# Designing a minibinder for an RNA methyltransferase

The target is an RNA methyltransferase from Alphaproteobacteria.

Target sequence: MAYQEQLADRLRIALDPALPLEERRMFGGLIFLFAGRMLCGTSGEDFMFRVGAARMEEALRQTGARPVQLGDRAPMSGFVWVQGSAVAGDAIDRWLHWCLENQRGLEPAQKRAP

Starting binder: SKIKKKIIKIFKKAIDKLEEYDPDDPEIDFEFLMGIKRIAEEFDLDEEEKETLDFLVDAFEEAKERKKKR

In silico complex, binder last:
């Protein structure tokens, strides 16, 4: 199985259903798109979070986090893998908060806080 | 050799998505990387398979750069 349904469910539950989200299955996993752009996902036993370049250093200091990269090649800027077992309880909310902050910086038509 | 065929298949899928998507959108990178991650986790890659992977990663990155020039 390309991803664990439990990890996908944790993302689904933590994400606000009012957001313009789309799930897309890929050979290696599942991703969530926010308004057509990648937000987060899961593959194997890991989450993937698009936290953006500004948060990258802080994200990589978290337990279980590592860059998205192949071997010694340059990492994909702004993307991290995090072991699902290392994201305890409500920690997923902080990860998703970082993802959503990054998405606001990417979009031409930005969402406004109520 | 079976593993090599799987790696090539993942590469072809990622190239196909490159035609559909903005080359600056990392979804196509992730299609490729998620597929490779799954292969690497399921199989011990031998030296030839790793060389194939490296070659295809380079080819994928070159294809993205060419698409950006449009």

Every structure and binding outcome here comes from prediction, not measurement.

## Along the binder's second helix

Problem: The P26→K variant is predicted to bind better than the starting design. Agree or disagree?

Solution: Disagree; it is predicted to bind worse. The swap replaces a rigid proline at the start of helix 2 with a flexible, positive lysine. Neither version can be placed reliably on the target, so contacts cannot explain the difference. The starting design remains the running best.

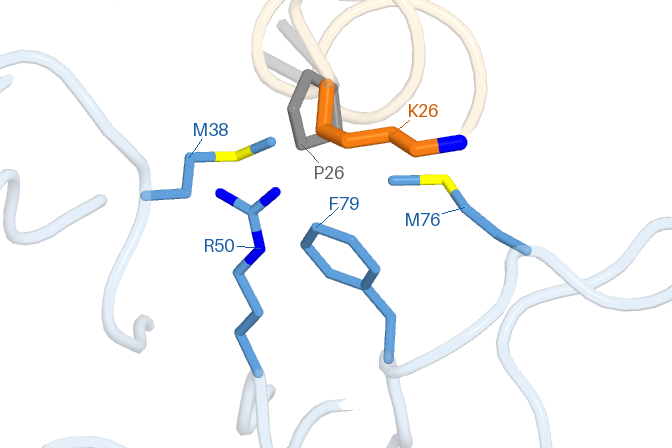
P26→K near target M38, R50, M76 and F79, with the old side chain gray, the new one orange and target residues blue. Each close-up shows one of several predicted models, with close polar atoms joined by dashes; the text follows the consensus of the predictions, so the two can differ.

Problem: Does E41→K reduce the binder's predicted affinity for the target?

Solution: Yes, it reduces it. This swap reverses a charge at the far end of helix 2. The binding arrangement is uncertain both before and after, leaving the cause unknown. E41 stays.

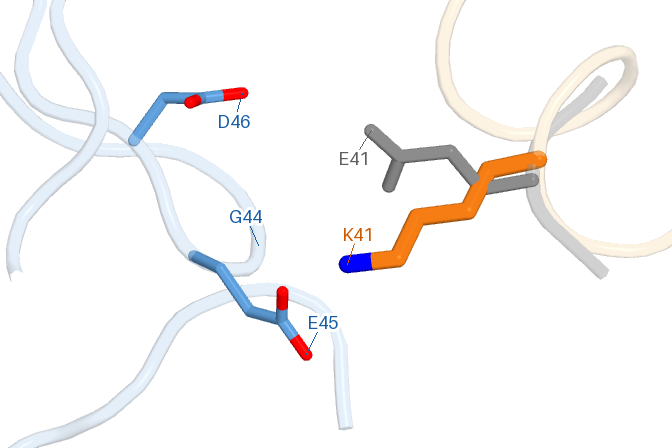
E41→K beside target G44, E45 and D46.

Problem: How does L33→R alter the way the binder recognises the target?

Solution: Predicted recognition improves greatly, and this variant becomes the running best. With leucine midway along helix 2, the binder has no well-defined placement. With arginine it has one, and R33 rests against target V68, L70 and M76. Arginine may suit this spot because its long carbon stem can cover hydrophobic groups while its charged tip remains available to water or polar partners.

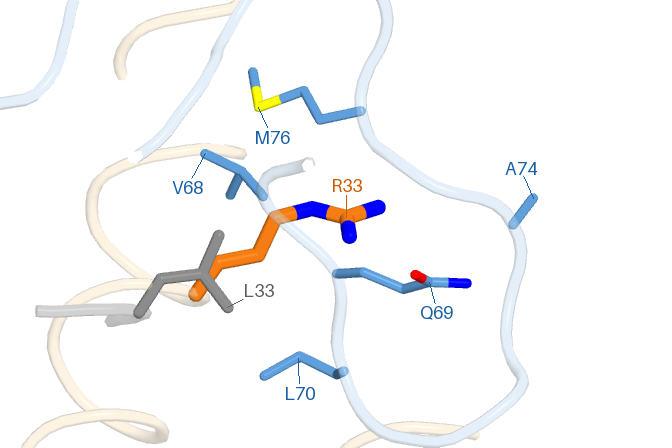
L33→R among target V68, Q69, L70, A74 and M76.

Problem: Can you tell me, please, whether predicted binding gets worse or better with K37→L?

Solution: Much worse, most likely. Binder K37, a turn beyond R33, forms a salt bridge with target D46 and lies against target W81, although the target's positive R66 is close by. With leucine, the binder no longer docks convincingly. Hydrophobic bulk apparently cannot substitute for the charge pairing, and K37 is retained.

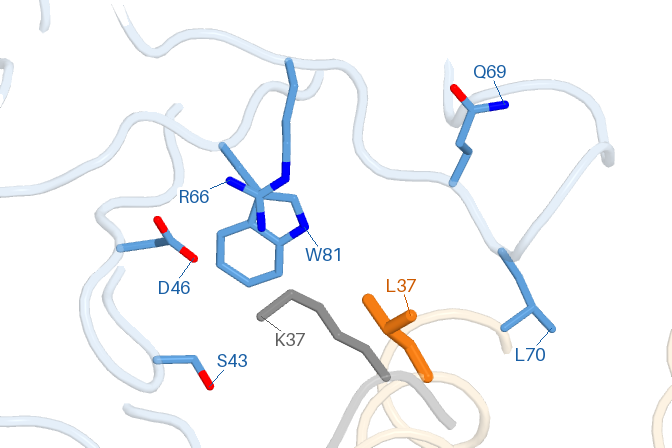
K37→L with target S43, D46, R66 and W81 among its neighbours.

## The first helix and the far end of the second

Problem: Could you advise me whether K2→E weakens or strengthens the binder's modelled grip?

Solution: Neither; it is essentially unchanged. At the beginning of helix 1, neither lysine nor glutamate makes lasting contact with the target, which probably explains why charge matters so little. The swap is not carried forward.

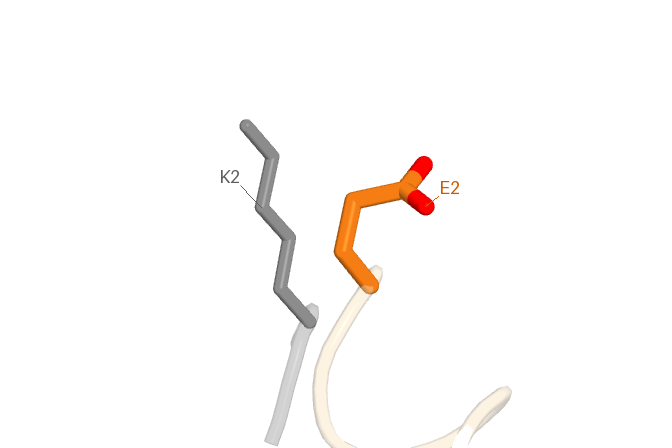
K2→E, with no target residue close enough to draw.

Problem: I was wondering whether E41→K, now with R33 in place, makes for a weaker predicted binder.

Solution: Yes, a weaker one. Binder E41 sits near the similarly negative target D46, so reversing its charge looks attractive. Yet lysine finds no steady partner. The contacts do not explain the decline, but they show that removing a repulsion need not create a salt bridge. E41 stays.

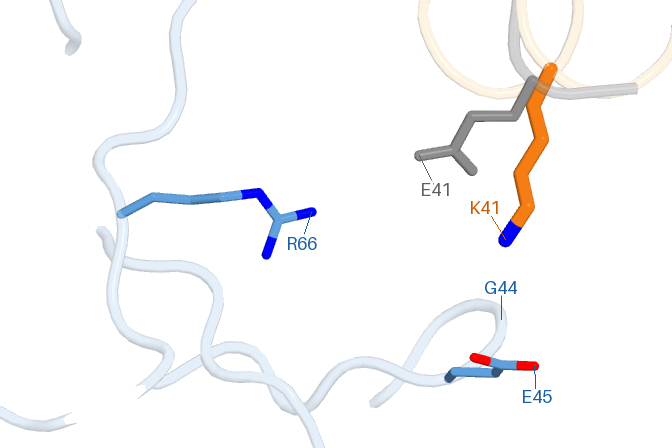
E41→K near target G44, E45 and R66.

Problem: The K6→M variant is predicted to bind better than the running best. Agree or disagree?

Solution: Agree, it is expected to bind better. Lysine at this helix 1 position has no consistent target contact, whereas methionine reaches F27 in a target loop. A flexible, nonpolar side chain is well suited to covering an aromatic ring, which plausibly accounts for the gain. M6 joins R33 in the running best.

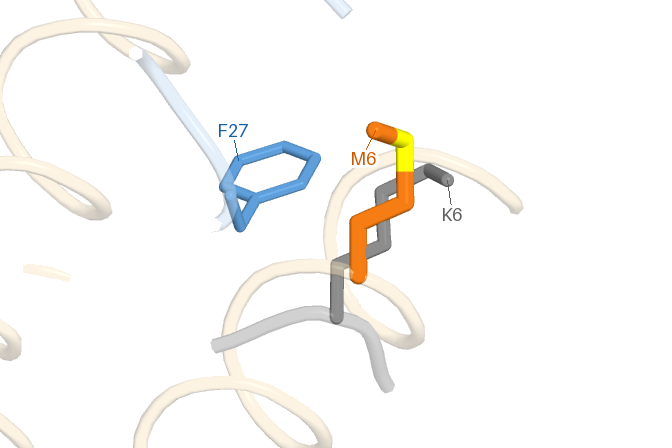
K6→M beside target F27.

Problem: Does R38→Y reduce the binder's computed affinity?

Solution: No, it raises it greatly. On helix 2, R38 touches target A2 and G28 and hydrogen-bonds to the A2 backbone. Tyrosine gives up that bond but keeps both neighbours and adds target F27. Elsewhere, binder E20 gains packing and a salt bridge with target K111, plus a backbone-to-backbone hydrogen bond with target R112. The benefit may therefore combine aromatic packing with better seating of helix 1. The running best now carries M6, R33 and Y38.

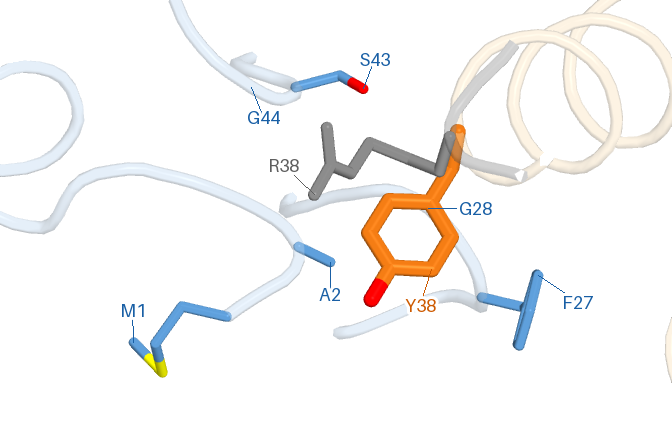
R38→Y among target M1, A2, F27, G28, S43 and G44.

Problem: How does L18→M alter recognition of the target?

Solution: Predicted recognition is about the same. L18, on helix 1, only grazes target R112, while M18 hydrogen-bonds to it through its own backbone. Meanwhile, binder Y21 loses its backbone bond to R112, and binder K67 brings a positive charge near that arginine. Gains and losses seem to cancel, and L18 is kept.

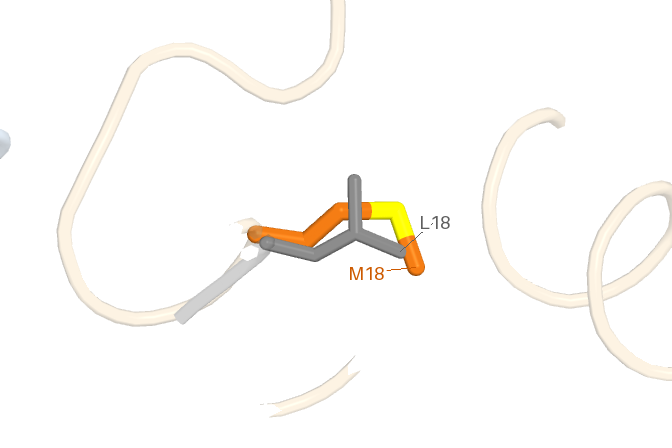
L18→M, with no target residue within drawing range.

## The second helix and the target's strands and loops

Problem: Can you tell me whether predicted binding gets worse or better with F30→K?

Solution: Far worse, most likely. Binder F30 nestles among target I31, M38, M48, V68, M76, F79 and W81, a hydrophobic patch built largely from strands. Lysine leaves the binder without a credible placement, probably because burying an unpaired charge there is costly. F30 stays.

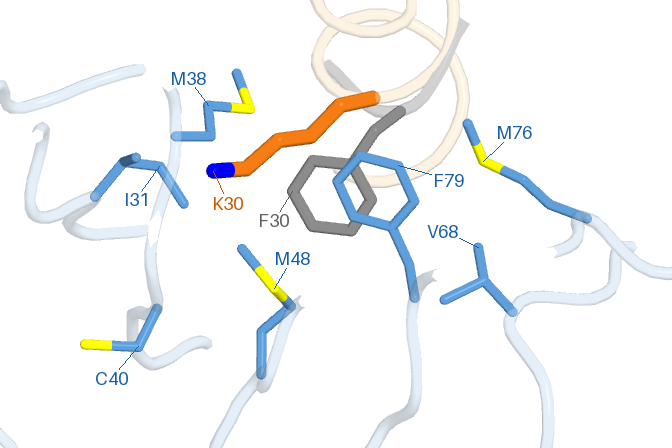
F30→K laid onto the earlier design's pose, among target I31, M38, C40, M48, V68, M76 and F79.

Problem: Could you kindly advise me whether F30→P weakens or strengthens the predicted grip?

Solution: It weakens it severely, and the docking again becomes uncertain. Proline is uncharged, but it is too small to replace the ring across that hydrophobic patch, and it lacks the backbone NH used in helical hydrogen bonds. Either effect could contribute. The running best is unchanged.

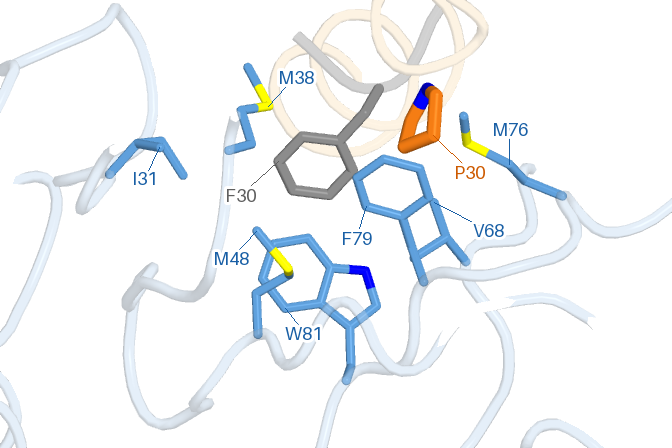
F30→P laid onto the earlier design's pose, among target I31, M38, M48, V68, M76, F79 and W81.

Problem: Might you tell me if G35→M makes this a weaker binder in the predictions?

Solution: Yes, a weaker binder. Binder G35 just brushes target F27, and methionine makes fuller contact. Binder K37 also gains packing with target D46, and the backbone of binder D54 bonds to target R73. However, binder E20 loses its links to target K111 and R112. The added bulk may shift the binder, trading one set of contacts for a less useful one. Glycine is kept.

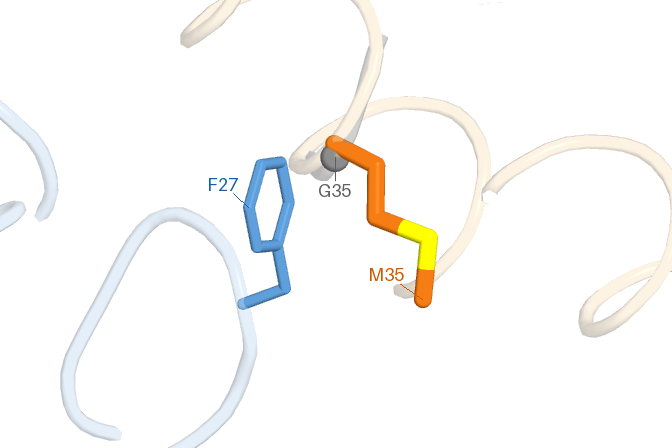
G35→M beside target F27.

Problem: The E41→N variant is predicted to bind better than the running best. Agree or disagree?

Solution: Disagree; the prediction is about equal. In the running best, E41 lies near the negative target D46 but also forms a salt bridge with target R66. Neutral asparagine engages neither, and binder K37 loses its hydrogen bonds to target S43. Relief from repulsion may offset the lost attractions. E41 remains.

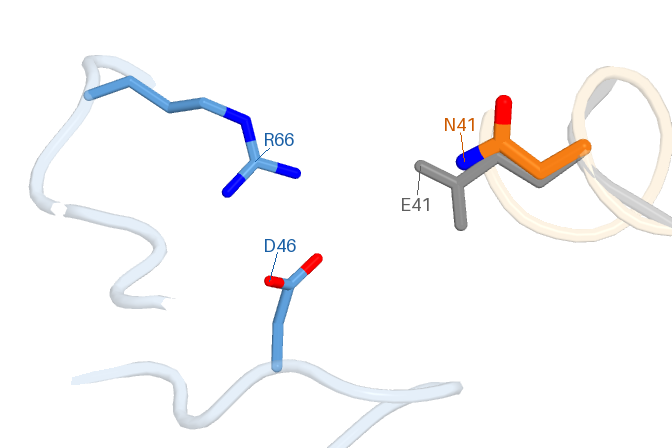
E41→N near target D46 and R66.

Problem: Does E27→D reduce the expected affinity?

Solution: Yes, it reduces it. Early in helix 2, E27 forms salt bridges with target R37 and R50, hydrogen-bonds to the backbone of target M38, and lies against each of them. Aspartate preserves the polar links and the M38 contact but loses the packing against the arginines. Binder R33 also loses its hydrogen bond to the backbone of target V68. Glutamate's extra methylene seems to matter even when charge is conserved, and E27 stays.

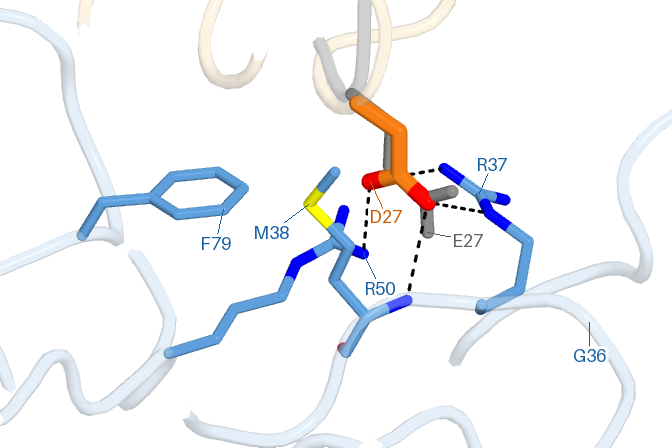
E27→D among target G36, R37, M38, R50 and F79.

Problem: How does M34→R alter the way the binder recognises the target?

Solution: Predicted recognition worsens sharply. Binder M34, a turn beyond F30, fits against target M26, G28, G29, I31, S43 and W81. With arginine, no dependable binding arrangement emerges. This snug, mostly nonpolar site probably cannot accommodate a large charged group, even though arginine serves well at neighbouring binder position 33. M34 is retained.

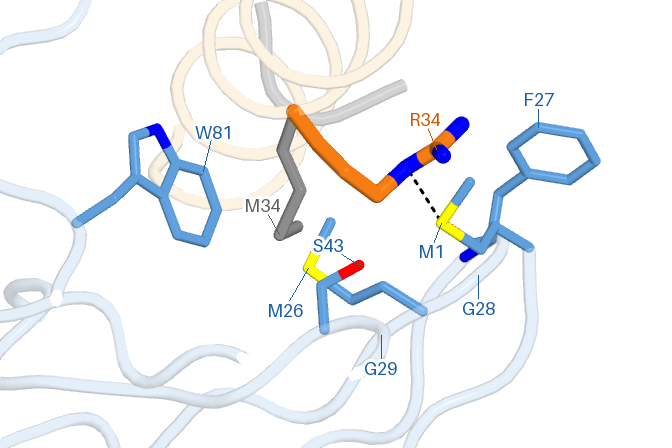
M34→R among target M1, M26, F27, G28, G29, S43 and W81.

Problem: Can you tell me, please, whether computed binding gets worse or better with E31→Q?

Solution: Worse, most likely. Binder E31 touches target M26. Glutamine, similar in size but neutral, keeps that contact and adds target M38. Yet binder E20 loses its hold on target K111 and R112, as it does with G35→M. That distant loss may outweigh the local gain, though the contacts do not reveal why it happens. E31 stays.

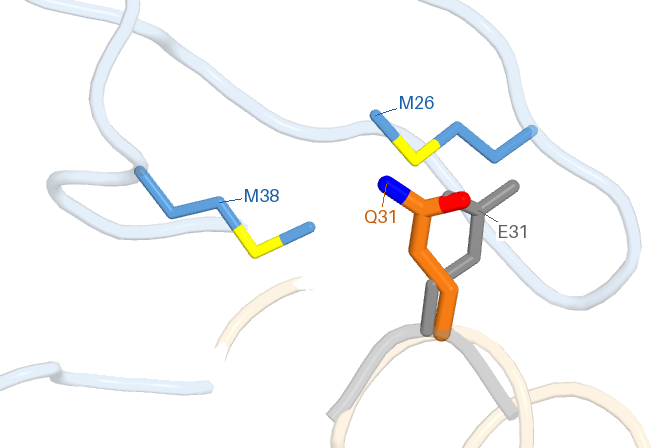
E31→Q beside target M26 and M38.

Problem: Could you advise me whether P26→I weakens or strengthens the modelled grip?

Solution: It weakens it. Binder P26 rests on target F79, and isoleucine reaches target M76 as well. However, target R112 loses its hydrogen bonds with the backbones of binder E20 and Y21, along with its contact with binder P23. Since lysine also fares worse at position 26, proline may help shape the turn into helix 2. It is kept.

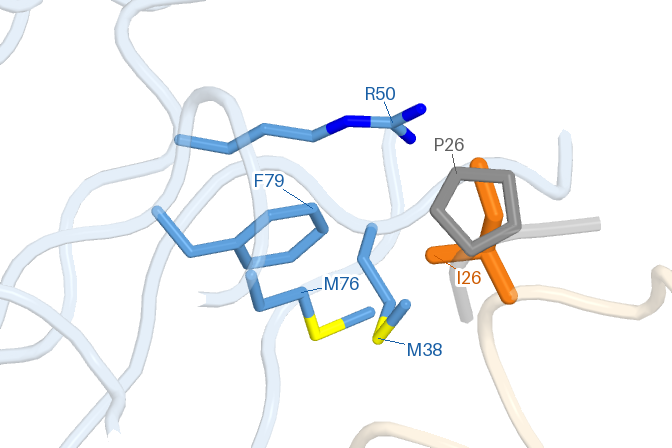
P26→I near target M38, R50, M76 and F79.

Problem: I was wondering whether R33→F makes this a weaker predicted binder.

Solution: Yes, much weaker. In the running best, R33 lies across target V68, L70 and M76 and hydrogen-bonds to the V68 backbone. Phenylalanine keeps that packing and adds target Q69 and W81, but its ring cannot supply the bond. Binder M34 also loses contact with target G28, G29 and I31. New contacts from binder Y21 to target Q110 and binder F30 to target M26 apparently do not compensate. R33 stays.

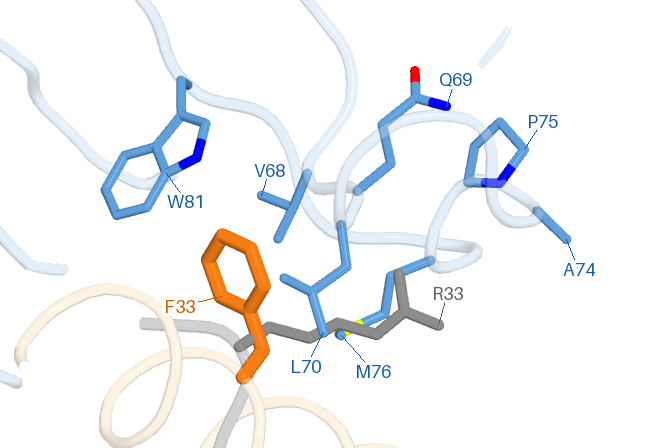
R33→F among target V68, Q69, L70, A74, P75, M76 and W81.

Problem: The R33→Y variant is predicted to bind better than the running best. Agree or disagree?

Solution: Disagree; it is predicted to bind far worse. Tyrosine touches target L70 and M76 but, despite its hydroxyl, keeps neither the bond nor the packing with target V68. Binder F30 gains target M26, while binder E20 loses target K111 and binder M34 loses target G28. Leucine, phenylalanine and tyrosine all fall well short here, suggesting that arginine's flexible reach and polar tip work together. The swap is discarded.

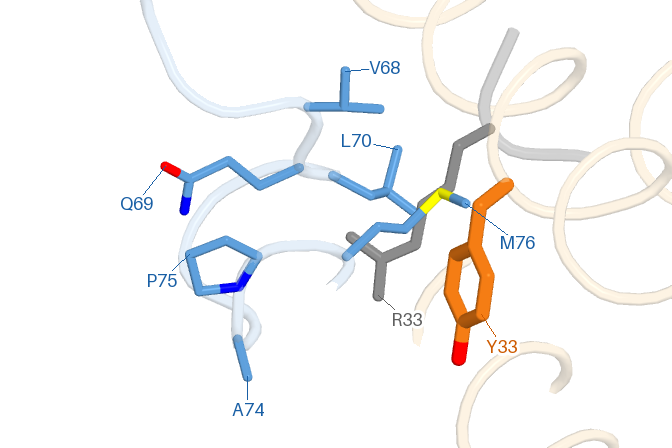
R33→Y among target V68, Q69, L70, A74, P75 and M76.

## The whole interface

The best design overall is K6→M/L33→R/R38→Y. It has a confidently modelled interface and is predicted to bind far better than the start.

Final binder: SKIKKMIIKIFKKAIDKLEEYDPDDPEIDFEFRMGIKYIAEEFDLDEEEKETLDFLVDAFEEAKERKKKR

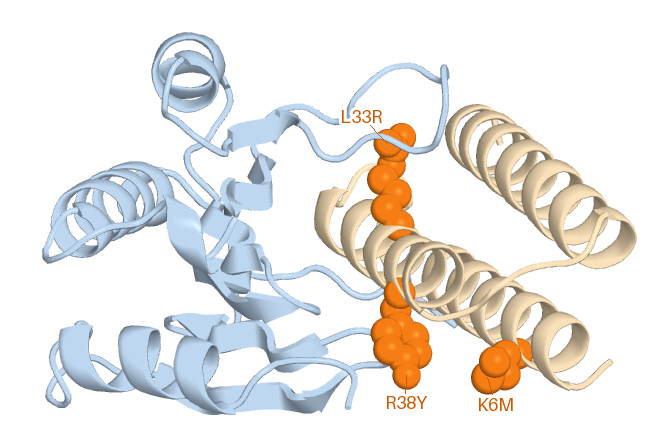
The final complex, with the target pale blue, the binder pale orange and the side chains of K6→M/L33→R/R38→Y as orange spheres.

The predictions favor a binder whose second helix presents a hydrophobic centre: an aromatic F30 against the target's strands and a flexible, nonpolar M34 beside it. Next to these, they favor arginine at 33, covering target V68, L70 and M76 while bonding to the V68 backbone. Around target F27, they favor binder M6 and Y38 over the original positive residues.

Charged residues flank this centre. The favored binder has a full-length glutamate at 27 for target R37 and R50, and lysine at 37 for target D46. On helix 3, binder D54 and D58 pair with target R73, though no swap tests their importance. Binder positions 2, 18 and 41 tolerate glutamate, methionine and asparagine respectively, without predicted gain.

In the binder, the predictions argue against positive charge at 30, 34 or 41, proline at 30, leucine at 33 or 37, and aromatic rings at 33. They also favor keeping P26, E31 and G35. Swaps there can add local contacts yet lower predicted binding, possibly because they loosen binder E20's hold on the target loop bearing K111 and R112.